Designing a nanobody against an SCP2 domain protein

How does a binder cover a greasy patch that has charges at its edge? Our target, an SCP2 domain-containing protein from Actinomycetota, presents a largely helical site where phenylalanine and methionine, which favor burial, lie beside arginine, which needs water or a polar partner. Every structure and every verdict on binding here comes from computation, not measurement.

Target: MNDTRTIQFRVVMAKNDERVDGPDDADTVATIAKADAAMDPTVAFMRGKLKITGPTGPLFDALSSGRAAEVIARLLAG

Starting nanobody: QVQLVESGGGLVQAGGSLRLSCAASGSISSSDGAGWYRQAPGKQRELVAAITSLGGLNYADSVKGRFTLSRDNAKNTVYLQMNSLKPEDTAVYYCNVVSYYDYWGQGTQVTVSS

Predicted complex (target, then binder):
Amino acid sequence: MNDTRTIQFRVVMAKNDERVDGPDDADTVATIAKADAAMDPTVAFMRGKLKITGPTGPLFDALSSGRAAEVIARLLAG
Amino acid sequence: QVQLVESGGGLVQAGGSLRLSCAASGSISSSDGAGWYRQAPGKQRELVAAITSLGGLNYADSVKGRFTLSRDNAKNTVYLQMNSLKPEDTAVYYCNVVSYYDYWGQGTQVTVSS
């Protein structure tokens, strides 16, 4: 599978306080509030808590590989 | 308590179509998330199509333009219309409904021969 598209994750810790992983020019940006960030990311997505802009594919790949959970957990921890 | 039953799977030639159905035994809310996953032997289960509680339709790149998720709230049923099927779509397809609880169907086999 040749997917060159990129994804950035954001965990919103507080107003004007976001922790970010990934390039600022990413094709897909996935954003979740601190309060929801301990939830399984796929469940969070289905409940409308993990919100995206851009194409869905990079998020779905990150969900299925476990990378989304790993990145969000790292951002939450600091 | 909700039970989910998938149907509509089977064997189809490449280029063909199938329609999967996921009937819920209890009422499901329009605000519940619903989606379809698939898992091929030896591979990770992957999310294929989802409608989130916000109402947005989302698809994996590999199926975008070929698969359509829809729901009929009156029948408590979620559908996956699969067109232009390819051998790489061969998998067990699972229905998932996310409400207070996370519900899964038993799976239905889809086999696409070349």

Numbering is sequential along each chain, not by an antibody scheme, and residues are the nanobody's unless marked as the target's. Initially, CDR2 covers target Phe45, Met46 and Phe60, while CDR3 meets target Met46 and Arg47. Each variant is built on and compared with the parent, our best design so far.

In which direction do I51F, V98K and S99K push binding? Downward, by prediction. Val98 rests against target Met46 and Arg47, and the Ser99 backbone hydrogen-bonds to that arginine. The variant has no reliable placement, perhaps because the lysines bring positive charge toward a positive residue.

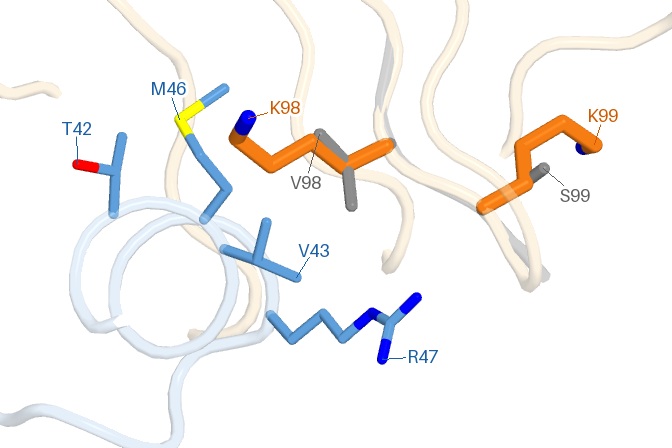
V98K and S99K on the parent's pose near target Met46 and Arg47, with old side chains gray, new ones orange and target residues blue. Throughout, dashed lines are the polar contacts of just the one model drawn; the text goes by what most predictions agree on, which may be fewer bonds.

Do T52S and Y59F improve binding, or are they a liability? A predicted liability. Thr52, lying against target Phe45 and Met46, loses a methyl group, and the peripheral Tyr59 loses a hydroxyl. Even these small deletions leave the docking uncertain.

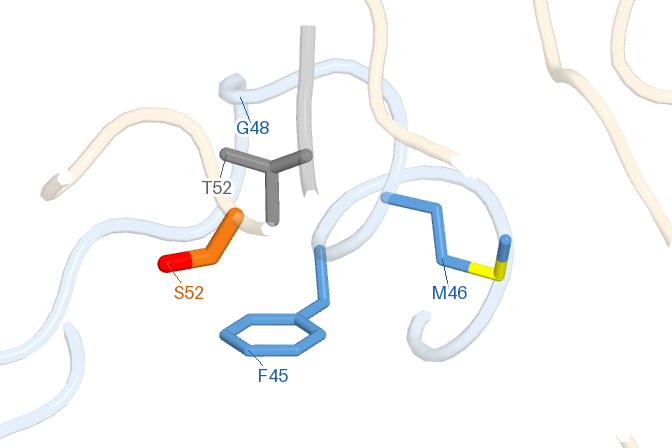
T52S beside target Phe45 and Met46.

Does the variant with T52F, Y59N and V98Y hold onto the target as well as before? No, it is expected to hold less well. No convincing complex emerges. Thr52 and Val98 both touch target Met46, so two large rings may crowd it.

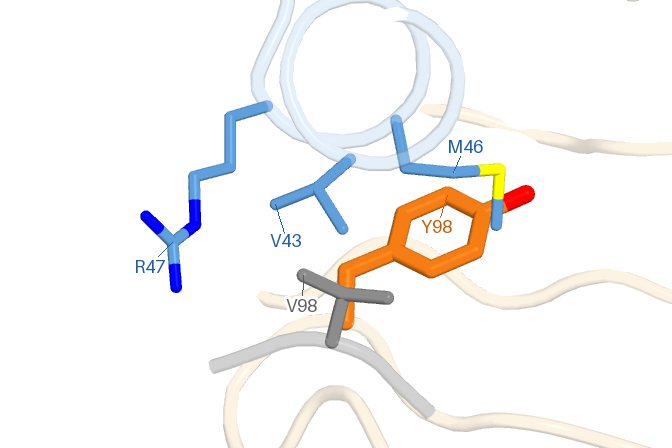
V98Y on the parent's pose near target Val43, Met46 and Arg47.

Say we introduce T52N and N58F. Gain, loss, or no real change? A large predicted gain, and this becomes the parent. Asn52 keeps target Met46 but releases target Phe45. Phe58 retains target Phe45, Thr56 and Phe60 and also reaches target Ile52. A ring plausibly suits this nonpolar cluster better than an amide, though either change could contribute.

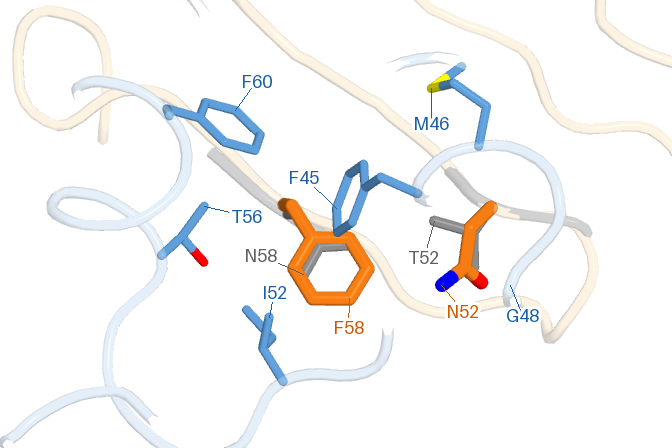
N58F and T52N among target Phe45, Met46, Ile52 and Phe60.

Which way do N52T and Y101G move binding? Sharply downward, in the model. Asn52 contacts target Met46, whereas Tyr101 only grazes target Arg47. With no dependable structure for the variant, we cannot divide the blame.

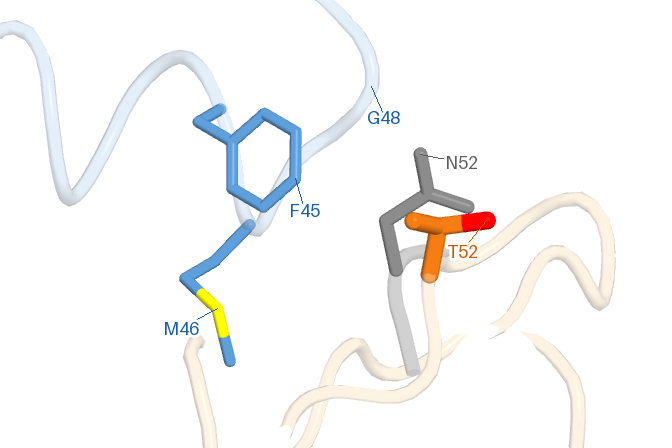
N52T on the parent's pose near target Phe45 and Met46.

Are N52T and F58Y an improvement or a liability? A liability, as computed. Thr52 regains target Phe45, and Tyr58 keeps all the phenylalanine's neighbors. The contacts don't explain the loss, although burying a hydroxyl could be costly.

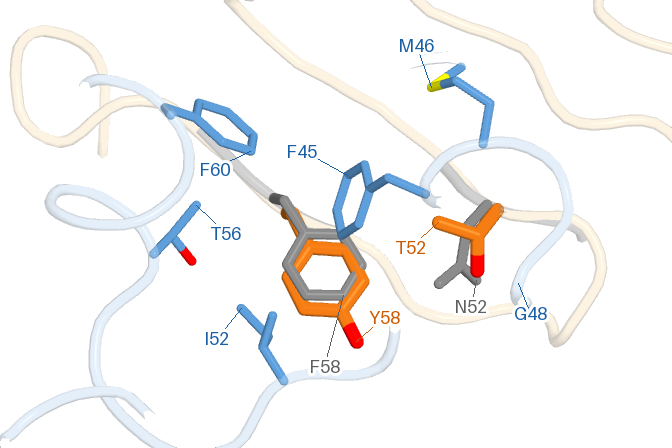
F58Y and N52T among target Phe45, Met46, Ile52 and Phe60.

With F58Y and Y101N, does the nanobody hold on as well? No, its predicted hold is much weaker. Tyr58 keeps the same partners, but Asn101 makes no lasting contact, and the backbones of Ser99 and Tyr100 lose their hydrogen bonds to target Arg47. CDR3 may have shifted.

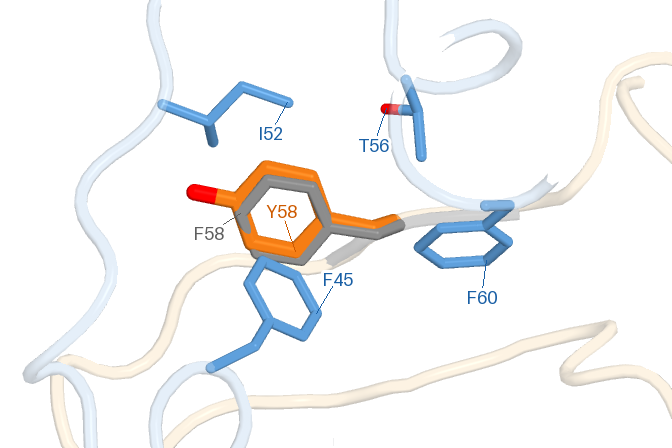
F58Y among target Phe45, Ile52, Thr56 and Phe60.

Suppose we make N52V and F58Q. Gain, loss, or neither? A large predicted loss, with no trustworthy pose. The amide beside target Met46 turns nonpolar while the ring in the hydrophobic cluster turns polar, and either could be a mismatch.

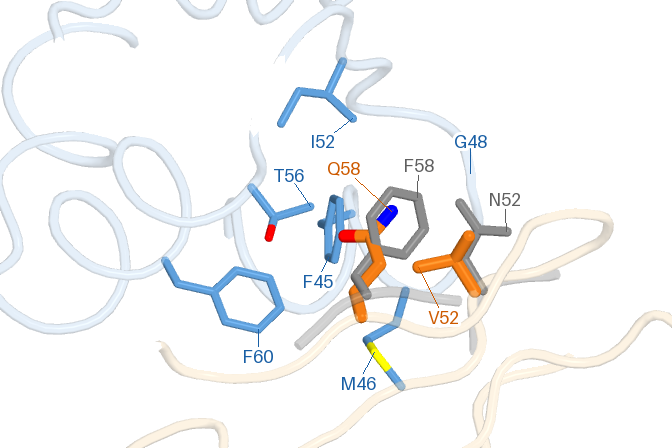
F58Q and N52V near target Phe45, Met46 and Phe60.

Where do A50S and F58I send binding? Far downward, by prediction, and the docking is unresolved. Serine adds a hydroxyl where Ala50 meets target Met46. Isoleucine is hydrophobic, but may lack the ring's reach and flat face.

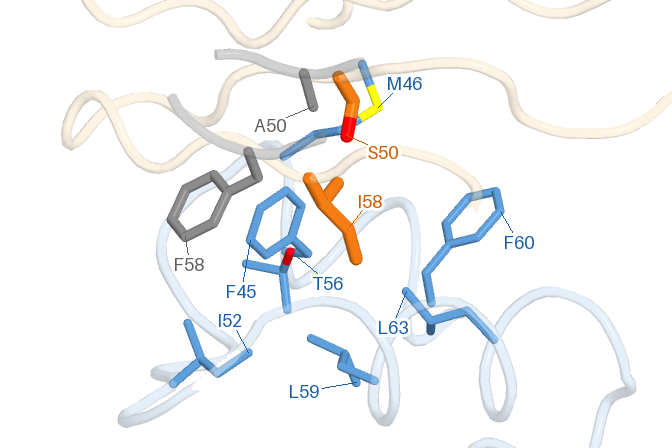
F58I and A50S near target Phe45, Met46, Ile52 and Phe60.

Do G33A, S53E and D102N help binding or hurt it? They are predicted to help, and all are carried forward. Ala33 settles against target Met46, which glycine hardly reaches. Glu53 preserves the backbone hydrogen bond with that methionine and lies against target Arg47, where negative charge should be welcome. Asn102, like the aspartate, merely brushes target Val43. The credit cannot be separated.

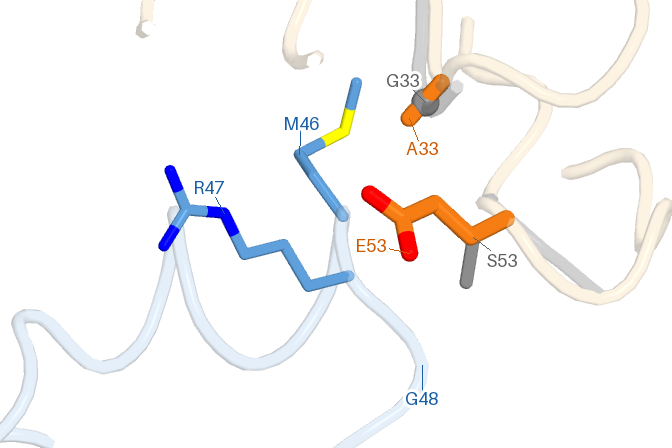
S53E and G33A beside target Met46 and Arg47.

Does the variant with I51V, L54F and N96T keep its grip? No, the modelled grip is far weaker. Val51 loses a faint contact with target Met46, but Phe54 stays on target Gly48, Thr96 closes on target Met46, and Asn102 now meets target Val43. These contacts leave the decline unexplained.

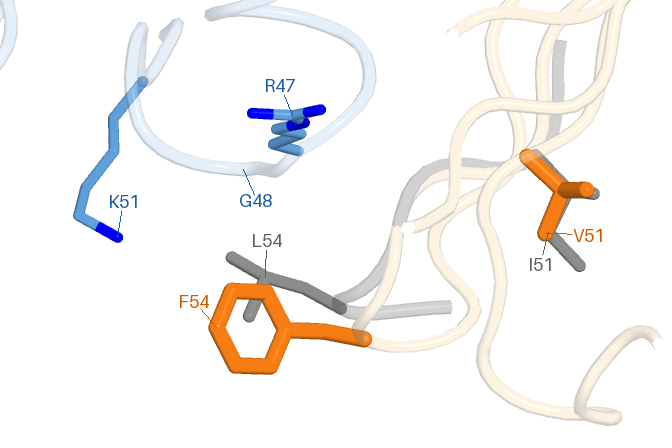
L54F and I51V with target Arg47, Gly48 and Lys51.

Say we build in A34W, N52D and S99E. Gain, loss, or no difference? A heavy computed loss, without a credible complex. Ala34 and Ser99 scarcely touch the target. Tryptophan may be too bulky for its position, and Asp52 would put a charge against target Met46.

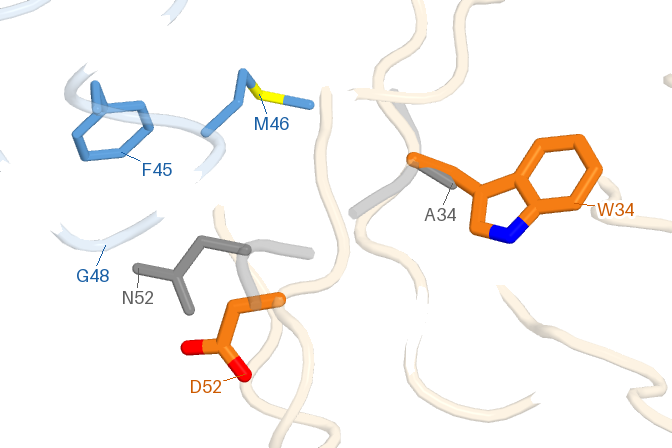
N52D and A34W on the parent's pose near target Phe45 and Met46.

In which direction do A34L and Y59V take binding? Steeply downward, the prediction says, with no settled placement. Ala34 only skims target Met46, and Tyr59 target Thr56 and Phe60, so the damage may be to the nanobody's own shape.

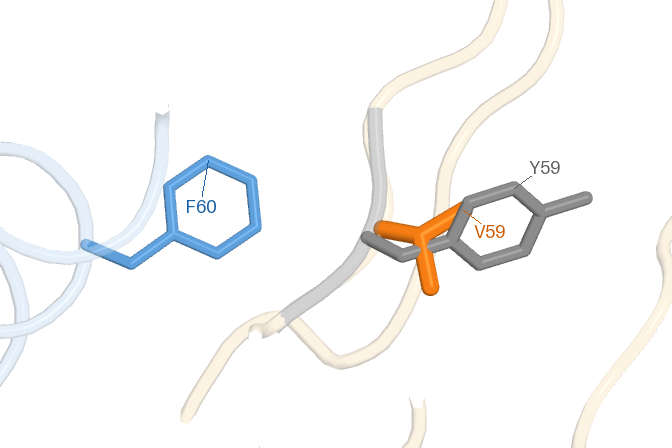
Y59V on the parent's pose near target Phe60.

Do Y100G and Y101G improve binding, or are they a liability? They improve predicted binding, and this variant becomes the parent. Tyr100's backbone hydrogen bond to target Arg47 disappears, Tyr101 has no stable contact to lose, and both glycines just graze that arginine. The contacts offer no clear reason; perhaps a more flexible loop relieves strain.

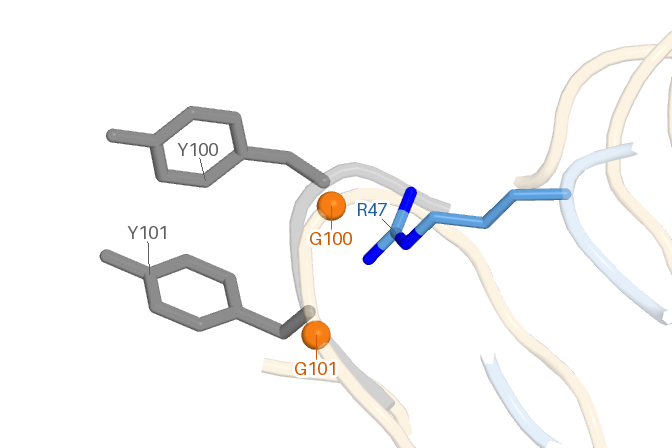
Y100G and Y101G near target Arg47.

Does the nanobody hold on as well with A33R and I51L? No, far less well by prediction, and its position becomes uncertain. Ile51 is marginal to the interface, but Ala33 sits against target Met46, where a long cation might crowd the fit and repel target Arg47.

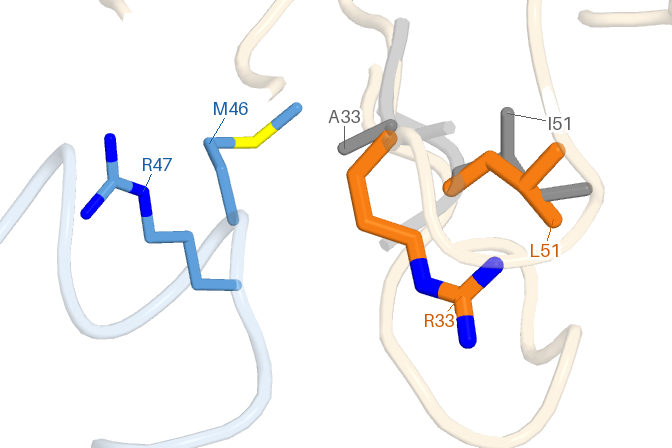
A33R and I51L near target Met46 and Arg47.

Suppose we install E53S and F58D. Gain, loss, or little change? A large predicted loss. In this parent Glu53 forms a salt bridge with target Arg47, which serine forfeits. Asp58 loses target Ile52 and places charge among nonpolar groups. Together these apparently outweigh relief of a repulsion between Asp61 and target Asp3.

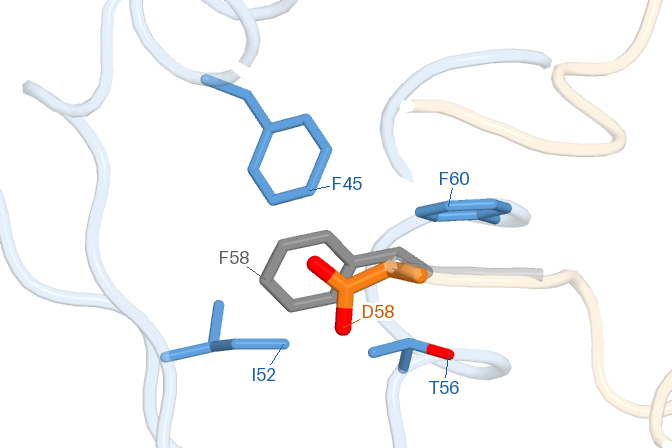
F58D among target Phe45, Ile52, Thr56 and Phe60.

Which way do E53S and G100Y push binding? Downward, as modelled. Ser53 adds a hydrogen bond to the backbone of target Met46, and Tyr100 restores its backbone bond to target Arg47, but the salt bridge goes. The charge pair, the glycine or both seem worth more than those bonds.

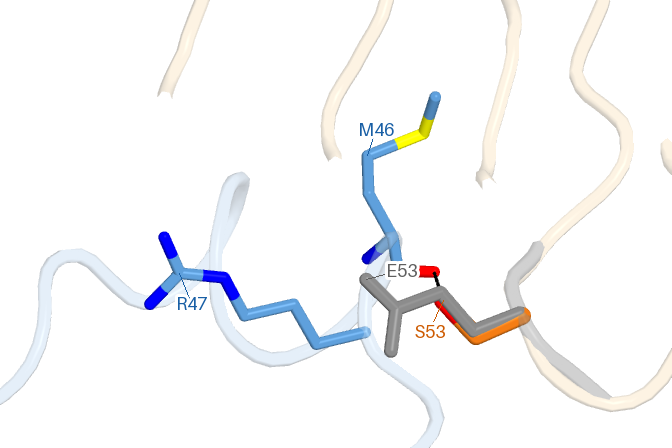
E53S beside target Met46 and Arg47.

The best design therefore carries G33A, T52N, S53E, N58F, Y100G, Y101G and D102N. Its interface is modelled with confidence, and it is predicted to bind far better than the start.

Final nanobody: QVQLVESGGGLVQAGGSLRLSCAASGSISSSDAAGWYRQAPGKQRELVAAINELGGLFYADSVKGRFTLSRDNAKNTVYLQMNSLKPEDTAVYYCNVVSGGNYWGQGTQVTVSS

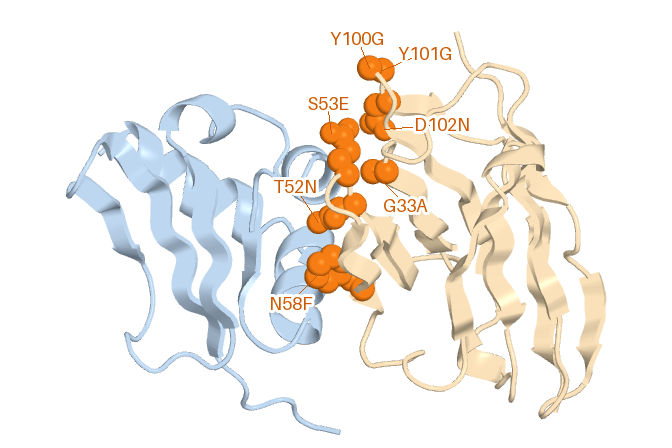
The final complex, with the target pale blue, the nanobody pale orange and side chains that differ from the start as orange spheres.

So what does this target want? The predictions favor phenylalanine at position 58, against target Phe45, Ile52, Thr56 and Phe60, with framework Leu47 and Ala60 helping to cover that patch. Around target Met46 they favor compact, uncharged side chains: Ala33, Ala50, Asn52 and Val98. At the edge, Glu53 pairs with target Arg47 while its backbone bonds to target Met46, and Asp61 pairs with target Arg5. Glycines at 100 and 101 are favored together.

The predictions discourage positive charge near target Arg47, bulk or charge around target Met46, large residues at 34, and replacing Phe58, even with tyrosine. Since every variant combines changes, these preferences remain inferences, and extra contacts alone are no promise of better predicted binding.